Designing a minibinder against a SnoaL-like protein

The site on this SnoaL-like domain-containing protein from Micrococcaceae poses a problem of mixed chemistry. Leucine, isoleucine and proline side chains lie among charged residues and polar backbone groups, spread over helices, strands and loops. A binder has to cover the nonpolar surface without cutting polar groups off from water and leaving them unpaired.

Target sequence: MAIRIITEPNCGNAPRHEITRRFAVALASADTSELELLVSPDAEWDILGKLSCRGIPAIIESAGLSPASVELRVLSVITHGREASIDGEVLYENGHVMNFCHVVRFANAAKTAAITRIRTYQASSNR

Starting minibinder, 91 residues: QEEEEMNEEDEEFFSNAIPYFIDQFAELNEGFDDTEELVEAVLKKLSKAVRRYLRRKYGGRANERLIAAVQRKVRKKIRKEVRKFRRRRAQ

In silico complex, binder last:
Amino acid sequence: MAIRIITEPNCGNAPRHEITRRFAVALASADTSELELLVSPDAEWDILGKLSCRGIPAIIESAGLSPASVELRVLSVITHGREASIDGEVLYENGHVMNFCHVVRFANAAKTAAITRIRTYQASSNR
Amino acid sequence: QEEEEMNEEDEEFFSNAIPYFIDQFAELNEGFDDTEELVEAVLKKLSKAVRRYLRRKYGGRANERLIAAVQRKVRKKIRKEVRKFRRRRAQ
């Protein structure tokens, strides 16, 4: 599924920033191949107060439980050590907007290390 | 009776995924008043998810008999969670 990506200025271009951005895109689009490439097979995903799951099959299906996304707006990407965060907005095809923040942890300090843990905070803009 | 073949991890995932999807679906589709209509919509989505999940995790060992058994169990949980969701919204 093609999704429009809008990145605010000042989100950085370092490899770890790019991996984190690619991850957010893959989650929003439920991109199986990209998720398998970026995420460790035994990774854990905690959508705070909503859903916790472990392993690629569960993560892929959980990503697919959201409505189809048409746009992902990346507001900020912050990286430090083995951790990164990315926040932004997802516009669903039904017109609703979901604000998110993903905090991820990488397996090690390598620039290409897989993601092993994801914590996601979600807020509807129309509370 | 122990007719289920789901392991604990799989059962935990679906037990958590069902209320998550119900909340998200109902939030985005307000005005959904018919309980059975909501059950069918959730079941349509999650039956496909069960098949994909099992096929991805177990490969060829995910035969149709296993998939159908898990889908029946998920259907029961969907009804239970929809009723719980409605009670929660009524209060």

All structures and binding outcomes here were predicted by a model, and none was measured experimentally.

The starting binder met the target with two of its three helices. From helix 1, Phe13, Tyr20, Phe21 and Leu28 lay across a surface that included the target's Cys53, Leu51, Leu65 and Pro67. From helix 2, Arg52, Tyr53, Arg56 and Lys57 faced the target helix bearing Pro57 and Glu61, while binder Lys45 hydrogen-bonded to the backbone of target Gly64. Each variant was made from the best design so far, called the reference, and compared with it. All mutations were in the binder.

1. Tyr20→Leu, in helix 1, was predicted to bind much more weakly. The tyrosine had rested against the target's Ile47, Lys50, Leu51 and Leu65, and with leucine the binder could not be placed reliably. Nonpolar character alone was apparently no substitute for the reach and flat face of the ring. The starting design remained the reference.

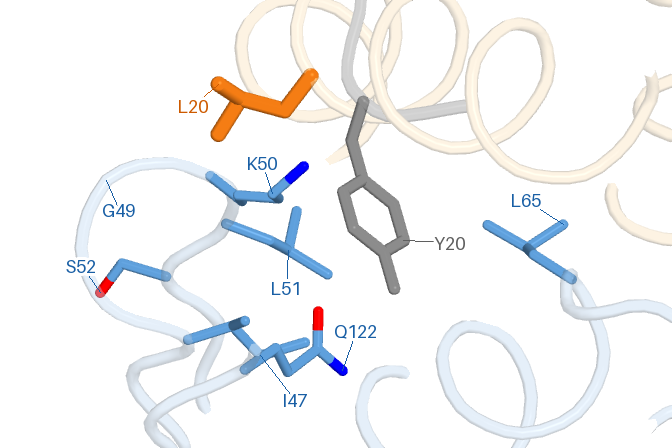
Tyr20→Leu beside target Ile47, Lys50, Leu51 and Leu65, with the old side chain in gray, the new one in orange and target residues in blue. In every panel, a dashed line is a polar contact in that particular model; a bond that most other predictions lack is treated as absent in the text.

2. Arg56→Asn, in helix 2, left predicted binding about the same and was not kept. Arginine had touched target Pro57 and Ile60 and formed a salt bridge with Glu61. Asparagine retained only Pro57, while binder Ala49 settled against Glu61. The bridge may have been dispensable because binder Arg52 also paired with that glutamate.

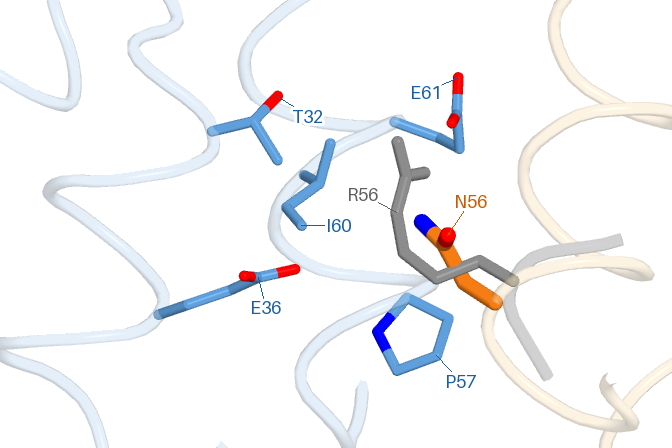
Arg56→Asn with target Glu36, Pro57, Ile60 and Glu61.

3. For Ala17→Ile, in helix 1, the predicted effect was neutral. Alanine had only grazed target Leu51 and Leu65, whereas isoleucine pressed against both. Binder Leu46 also gained contact with Leu65, but binder Tyr20 lost it. The added bulk seems to have redistributed the packing without improving it, and alanine stayed.

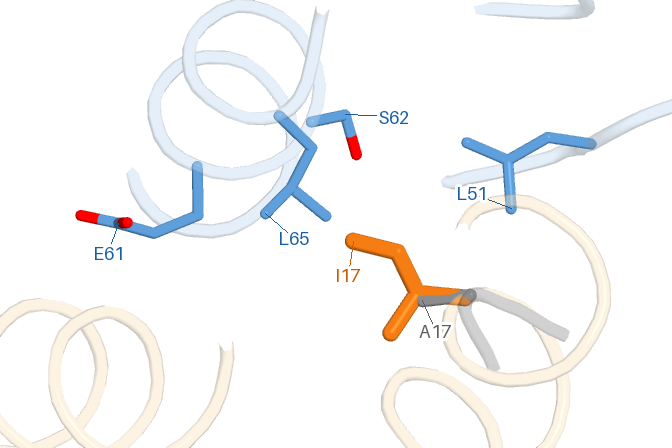
Ala17→Ile near target Leu51, Glu61, Ser62 and Leu65.

4. Ala49→Ile, in helix 2, was computed to be unfavorable and was dropped. Alanine had scarcely reached target Glu61, while isoleucine lay against both Glu61 and Leu65. One possible cost was crowding of the glutamate, whose charge needs access to water or a partner.

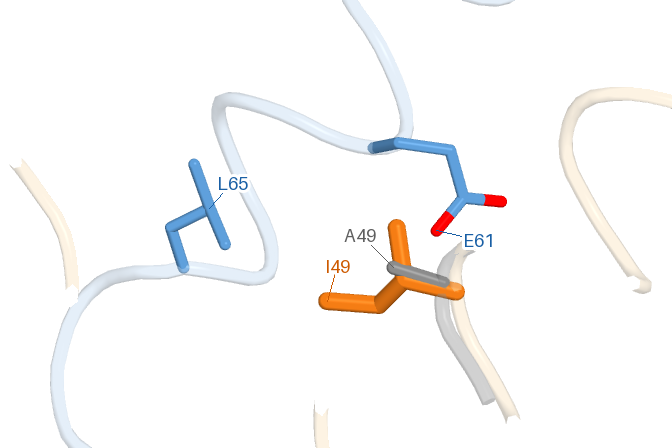
Ala49→Ile facing target Glu61 and Leu65.

5. With Tyr20→Arg, the design was expected to be a much weaker binder. The ring's packing on target Ile47, Lys50, Leu51 and Leu65 gave way to a complex with no dependable arrangement. Arginine has ample length, but a flexible, positive side chain probably suits neither the nonpolar residues nor the lysine there. Tyrosine was retained.

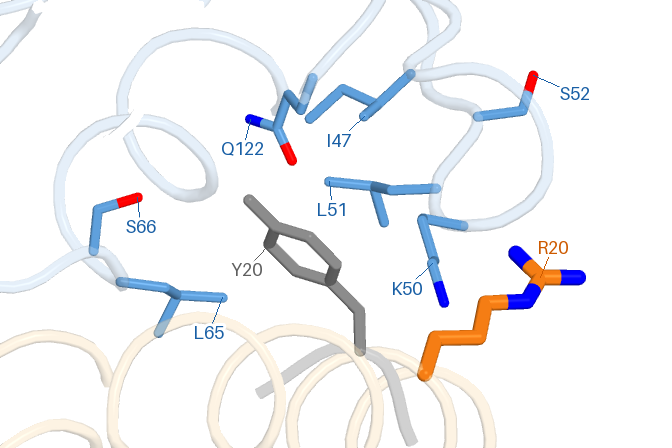
Tyr20→Arg among target Ile47, Lys50, Leu51 and Leu65.

6. The predicted effect of Glu9→Leu, in helix 1, was strongly negative, so glutamate stayed. It had been at the edge of contact with target Arg54, and leucine found no lasting partner. Binder Lys45 lost its hydrogen bond to target Gly64, although the backbone of binder Leu28 gained one to target Asn94. Lost attraction to the arginine is a plausible cause, but so faint a contact does not fully explain the size of the effect.

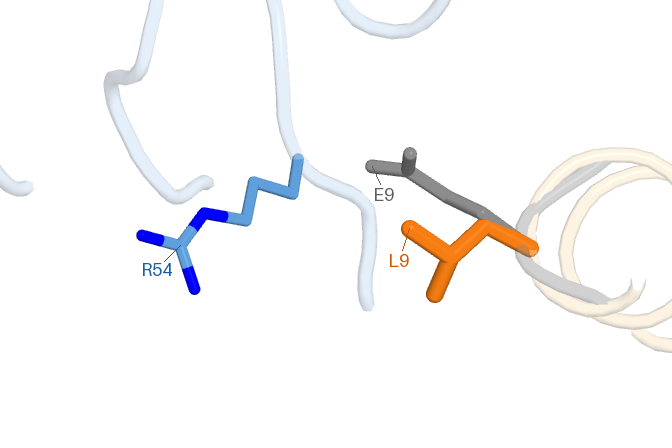
Glu9→Leu near target Arg54.

7. Asn16→Gln, in helix 1, was predicted to bind more tightly. Asparagine had only brushed Leu51 and Ser52 on a target strand. Glutamine, longer by one methylene group, packed against both and hydrogen-bonded to the backbone of Ser52. The extra length probably brought the same amide chemistry within range of a partner. This variant became the reference.

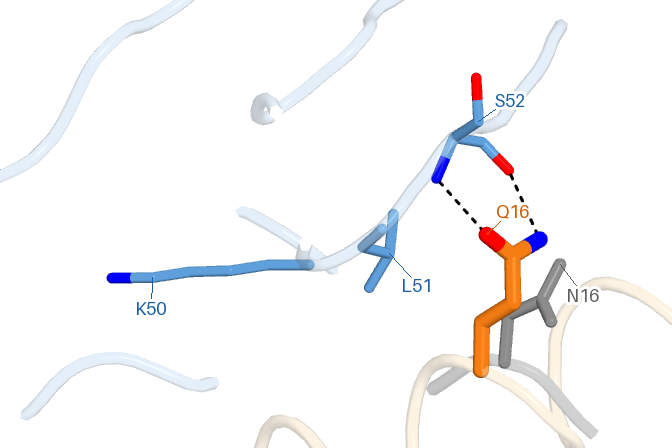
Asn16→Gln alongside target Lys50, Leu51 and Ser52.

8. Leu28→Phe + Leu66→Gln + Ile78→Ala was computed to be highly unfavorable, and the set was discarded. In helix 1, Phe28 kept the leucine's contacts with target Pro67 and His96 and added a backbone hydrogen bond to Asn94. Binder Lys45 reached target Leu65, but binder Phe13 lost target Ala58 and Glu61, and binder Tyr53 lost target Pro57. Positions 66 and 78, in helix 3, made no stable target contact before or after. Replacing their large nonpolar side chains may have loosened the binder's own core, though no single mutation could be blamed.

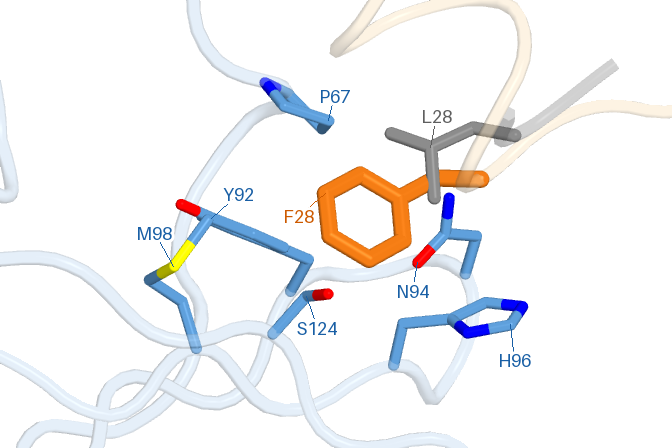
Leu28→Phe with target Pro67, Tyr92, Asn94 and His96.

9. Glu2→Asn, in the loop at the binder's amino terminus, made no appreciable difference to predicted binding. Neither residue engaged the target persistently, so the charge there probably mattered little. The reference was unchanged.

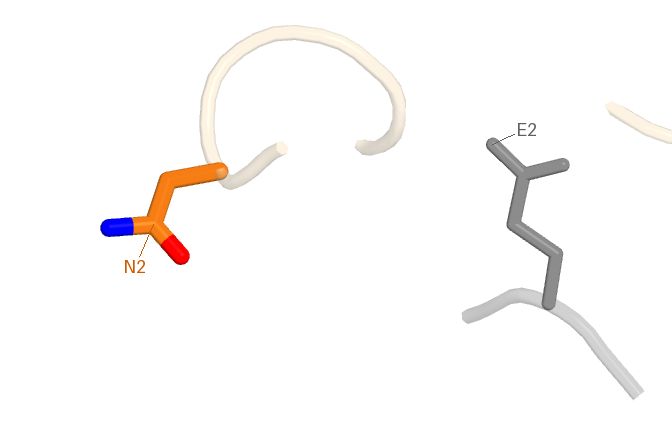
Glu2→Asn, with the old binder laid onto the new pose and no target residue near enough to draw.

10. The variant Gln24→Leu + Leu28→Phe + Leu46→Phe was expected to be a stronger binder. In helix 1, position 24 stayed peripheral, skimming target Leu65 and Ser66 and trading a light touch on Pro67 for one on Met98. Phe28 kept target Pro67 and His96, reached Tyr92 and made a backbone hydrogen bond to Asn94. In helix 2, Phe46 rested on target Leu65, which the leucine had hardly reached. Binder Lys45 also met Leu65, and binder Glu27 gained a hydrogen bond to target Ser124. The larger rings plausibly covered the nonpolar surface more fully, but the credit belonged to the set. Since Phe28 also appeared in variant 8, the helix 3 mutations became the likelier cause of that loss. All three mutations joined Gln16 in the new reference.

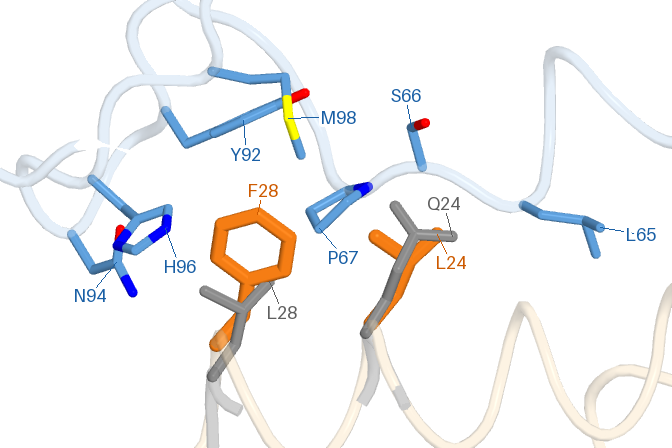
Leu28→Phe and Gln24→Leu near target Leu65, Pro67, Tyr92, Asn94, His96 and Met98.

11. Ala49→Val was predicted to bind about as tightly as the reference and was not adopted. Valine turned alanine's marginal contact with target Glu61 into closer packing. Being smaller than the isoleucine of variant 4, it may have avoided crowding, although the two were tried in different references.

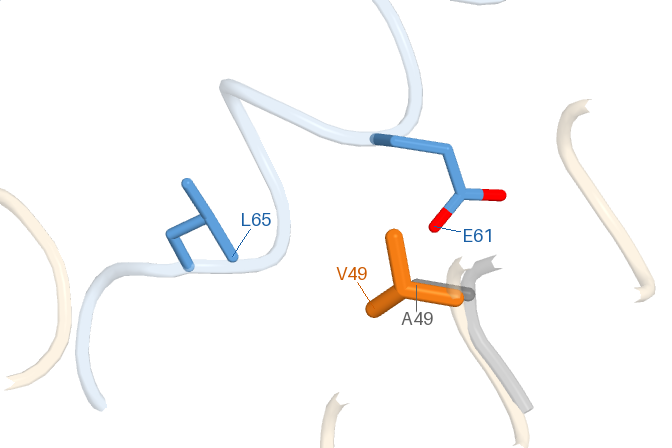
Ala49→Val facing target Glu61 and Leu65.

12. Ala68→Arg, in helix 3, was computed to be neutral. Neither side chain held a contact with the target, which suggests that the added positive charge had no partner within reach. Alanine stayed.

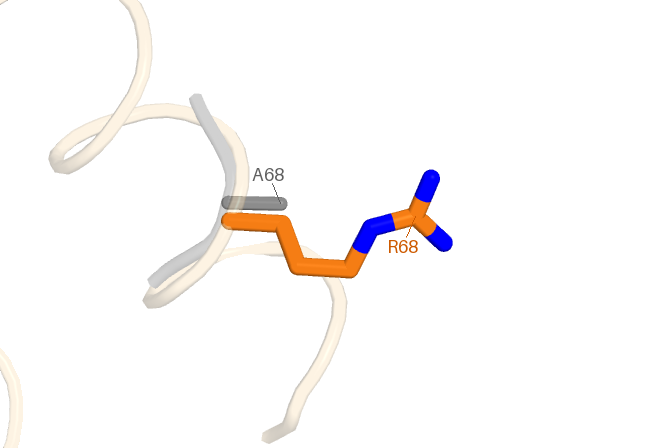
Ala68→Arg, with no target residue close enough to be shown.

13. Glu11→Arg + Ala49→Val + Phe85→His had little net effect on predicted binding and was not carried forward. Position 11 in helix 1 and position 85 in helix 3 lacked steady target contacts in either form. Valine again lay against target Glu61, while binder Phe13 lost its contact with that residue. As in variant 11, closer packing from position 49 brought no evident benefit.

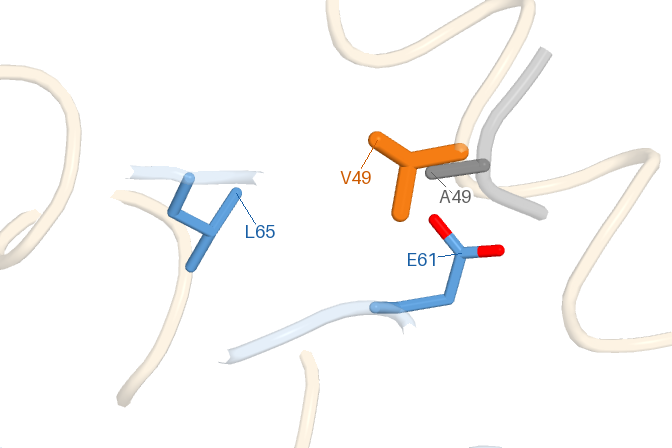
Ala49→Val in the combined variant, with target Glu61 and Leu65.

14. Phe13→Met, in helix 1, was predicted to bind more weakly. The ring had spanned target Leu51, Cys53, Ala58 and Glu61, bridging a strand and a helix, and methionine held only Cys53 and Ala58. Binder Phe21 picked up target Ser62 and Ser66, and binder Leu24 reached target Pro67. However, binder Tyr20 lost target Leu65, and the hydrogen bonds to target Ser124 and Gly64 disappeared. The rigid ring may have helped seat the whole binder, and it was retained.

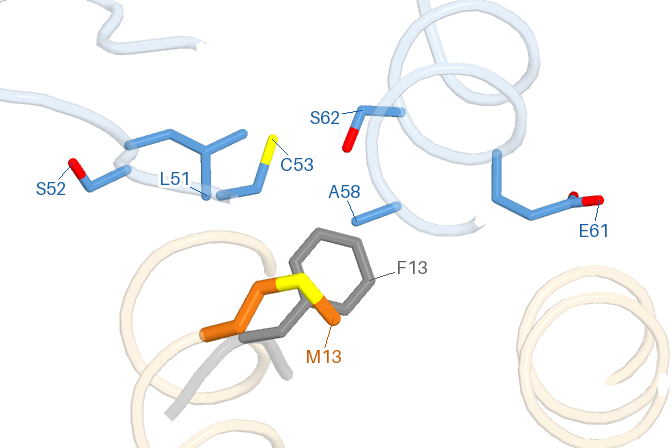
Phe13→Met among target Leu51, Cys53, Ala58 and Glu61.

15. With Phe28→Tyr, expected binding was essentially unchanged. Tyrosine preserved the packing on target Pro67, Tyr92 and His96 and the backbone hydrogen bond to Asn94, and it also leaned on Asn94. The hydroxyl appeared to be tolerated without adding much, so phenylalanine stayed.

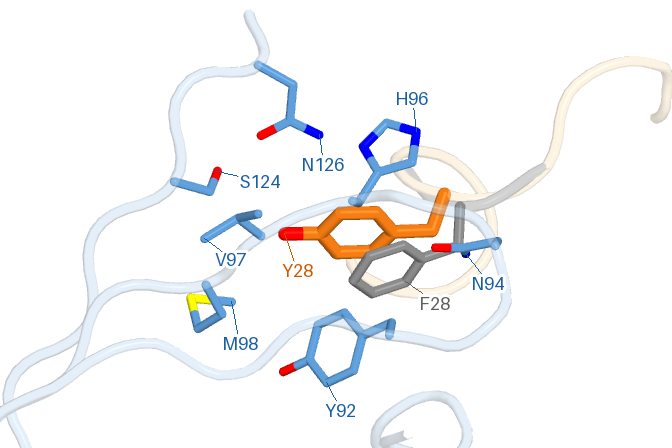
Phe28→Tyr beside target Tyr92, Asn94, His96 and Met98.

16. Tyr53→His, in helix 2, had a strongly negative predicted effect and was rejected. Tyrosine had covered Pro57, Ala58 and Glu61 on the target helix, whereas histidine touched only Glu61. The smaller, more polar ring probably left the nonpolar proline and alanine poorly covered.

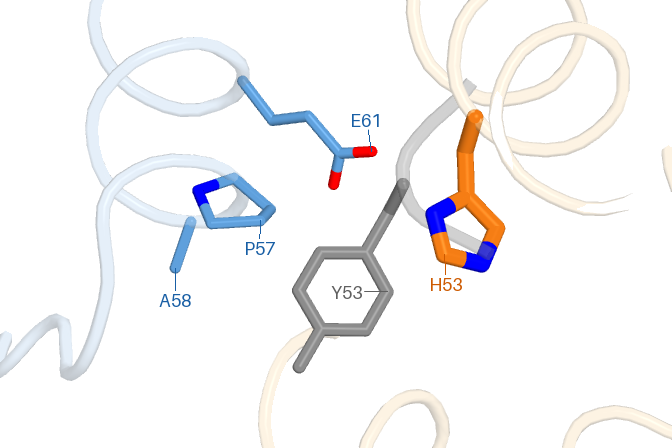
Tyr53→His with target Pro57, Ala58 and Glu61.

17. Arg61→Pro, in the binder loop between helices 2 and 3, was computed to be neither favorable nor unfavorable. Neither residue had a lasting contact with the target, and the loop apparently accommodated proline's restricted backbone. The mutation was not kept.

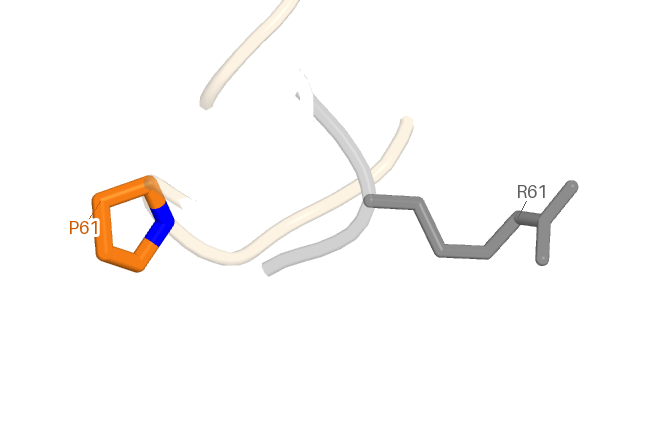
Arg61→Pro, with the old binder superimposed on the new pose and no target residue near enough to draw.

18. Tyr20→Val was expected to give a far weaker binder. In this reference, tyrosine packed against target Ile47, Lys50, Leu51 and Leu65 and also hydrogen-bonded to Gln122. Valine kept only Lys50 and Leu65, and the binder's hydrogen bonds to target Ser124, Asn94 and Gly64 were lost too. Together with leucine and arginine, valine suggested a need for a long aromatic side chain, although no variant separated the ring's contribution from the hydroxyl's. Tyrosine stayed.

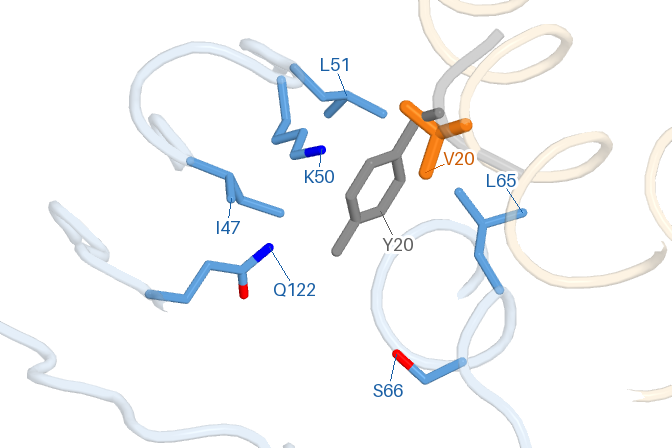
Tyr20→Val with target Ile47, Lys50, Leu51, Leu65 and Gln122.

19. Glu9→Pro + Phe13→Leu + Phe46→Ala was predicted to bind much more weakly and was discarded. In the reference, binder Glu9 formed a salt bridge with target Arg54, Phe13 covered target Leu51, Cys53, Ala58 and Glu61, and Phe46 lay on target Leu65. The variant's placement was too uncertain for new contacts to be read. Proline removed a charge and may have distorted helix 1, while the other mutations removed aromatic surface, but their shares could not be separated.

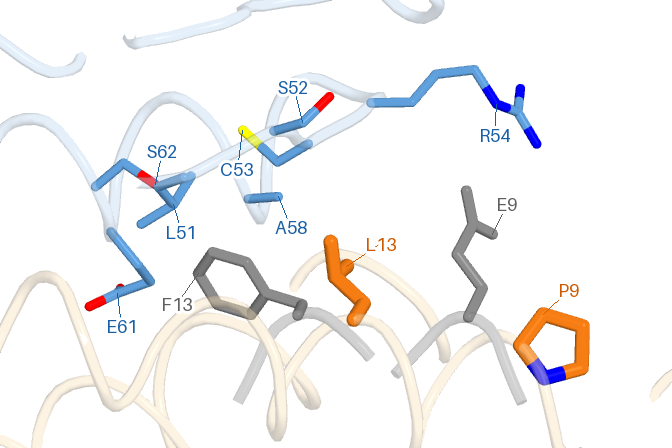
Phe13→Leu and Glu9→Pro, with the variant laid onto the earlier design's pose near target Leu51, Cys53, Arg54, Ala58 and Glu61.

The best design overall was variant 10, which carried Asn16→Gln + Gln24→Leu + Leu28→Phe + Leu46→Phe. It was predicted to bind more tightly than the starting design, and its interface was modelled with confidence.

Final sequence: QEEEEMNEEDEEFFSQAIPYFIDLFAEFNEGFDDTEELVEAVLKKFSKAVRRYLRRKYGGRANERLIAAVQRKVRKKIRKEVRKFRRRRAQ

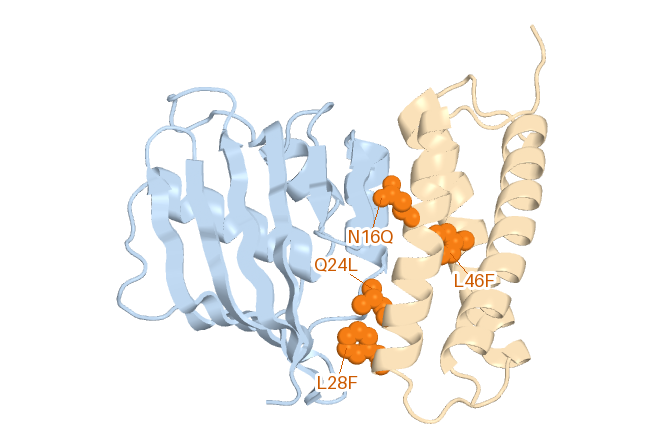
The whole final complex, with the target in pale blue, the binder in pale orange and the side chains that differ from the start as orange spheres.

For this target, the predictions favor an interface carried by aromatic side chains. Binder position 20 preferred tyrosine against target Ile47, Lys50, Leu51 and Leu65. Position 13 preferred phenylalanine between target Cys53 and Ala58, and position 53 preferred tyrosine over target Pro57 and Ala58. Binder Phe28 near target Pro67, Tyr92 and His96, and Phe46 on target Leu65, were favored as a set with Leu24, and tyrosine served about equally well at position 28.

Around those rings, the predictions favor polar groups that can reach a partner: glutamine at binder position 16 for the backbone of target Ser52, and glutamate at position 9 near target Arg54. Binder Phe21, Lys45, Arg52 and Lys57 also lined the modelled interface but were never varied, while Arg56 could become asparagine at little cost.

The predictions argue against shrinking the central rings, putting a charge at position 20, placing a residue as bulky as isoleucine at position 49 and, less certainly, removing the nonpolar side chains at binder positions 66 and 78. Extra packing from isoleucine at position 17 or valine at position 49 brought no predicted gain, and neither did the single mutations away from the interface.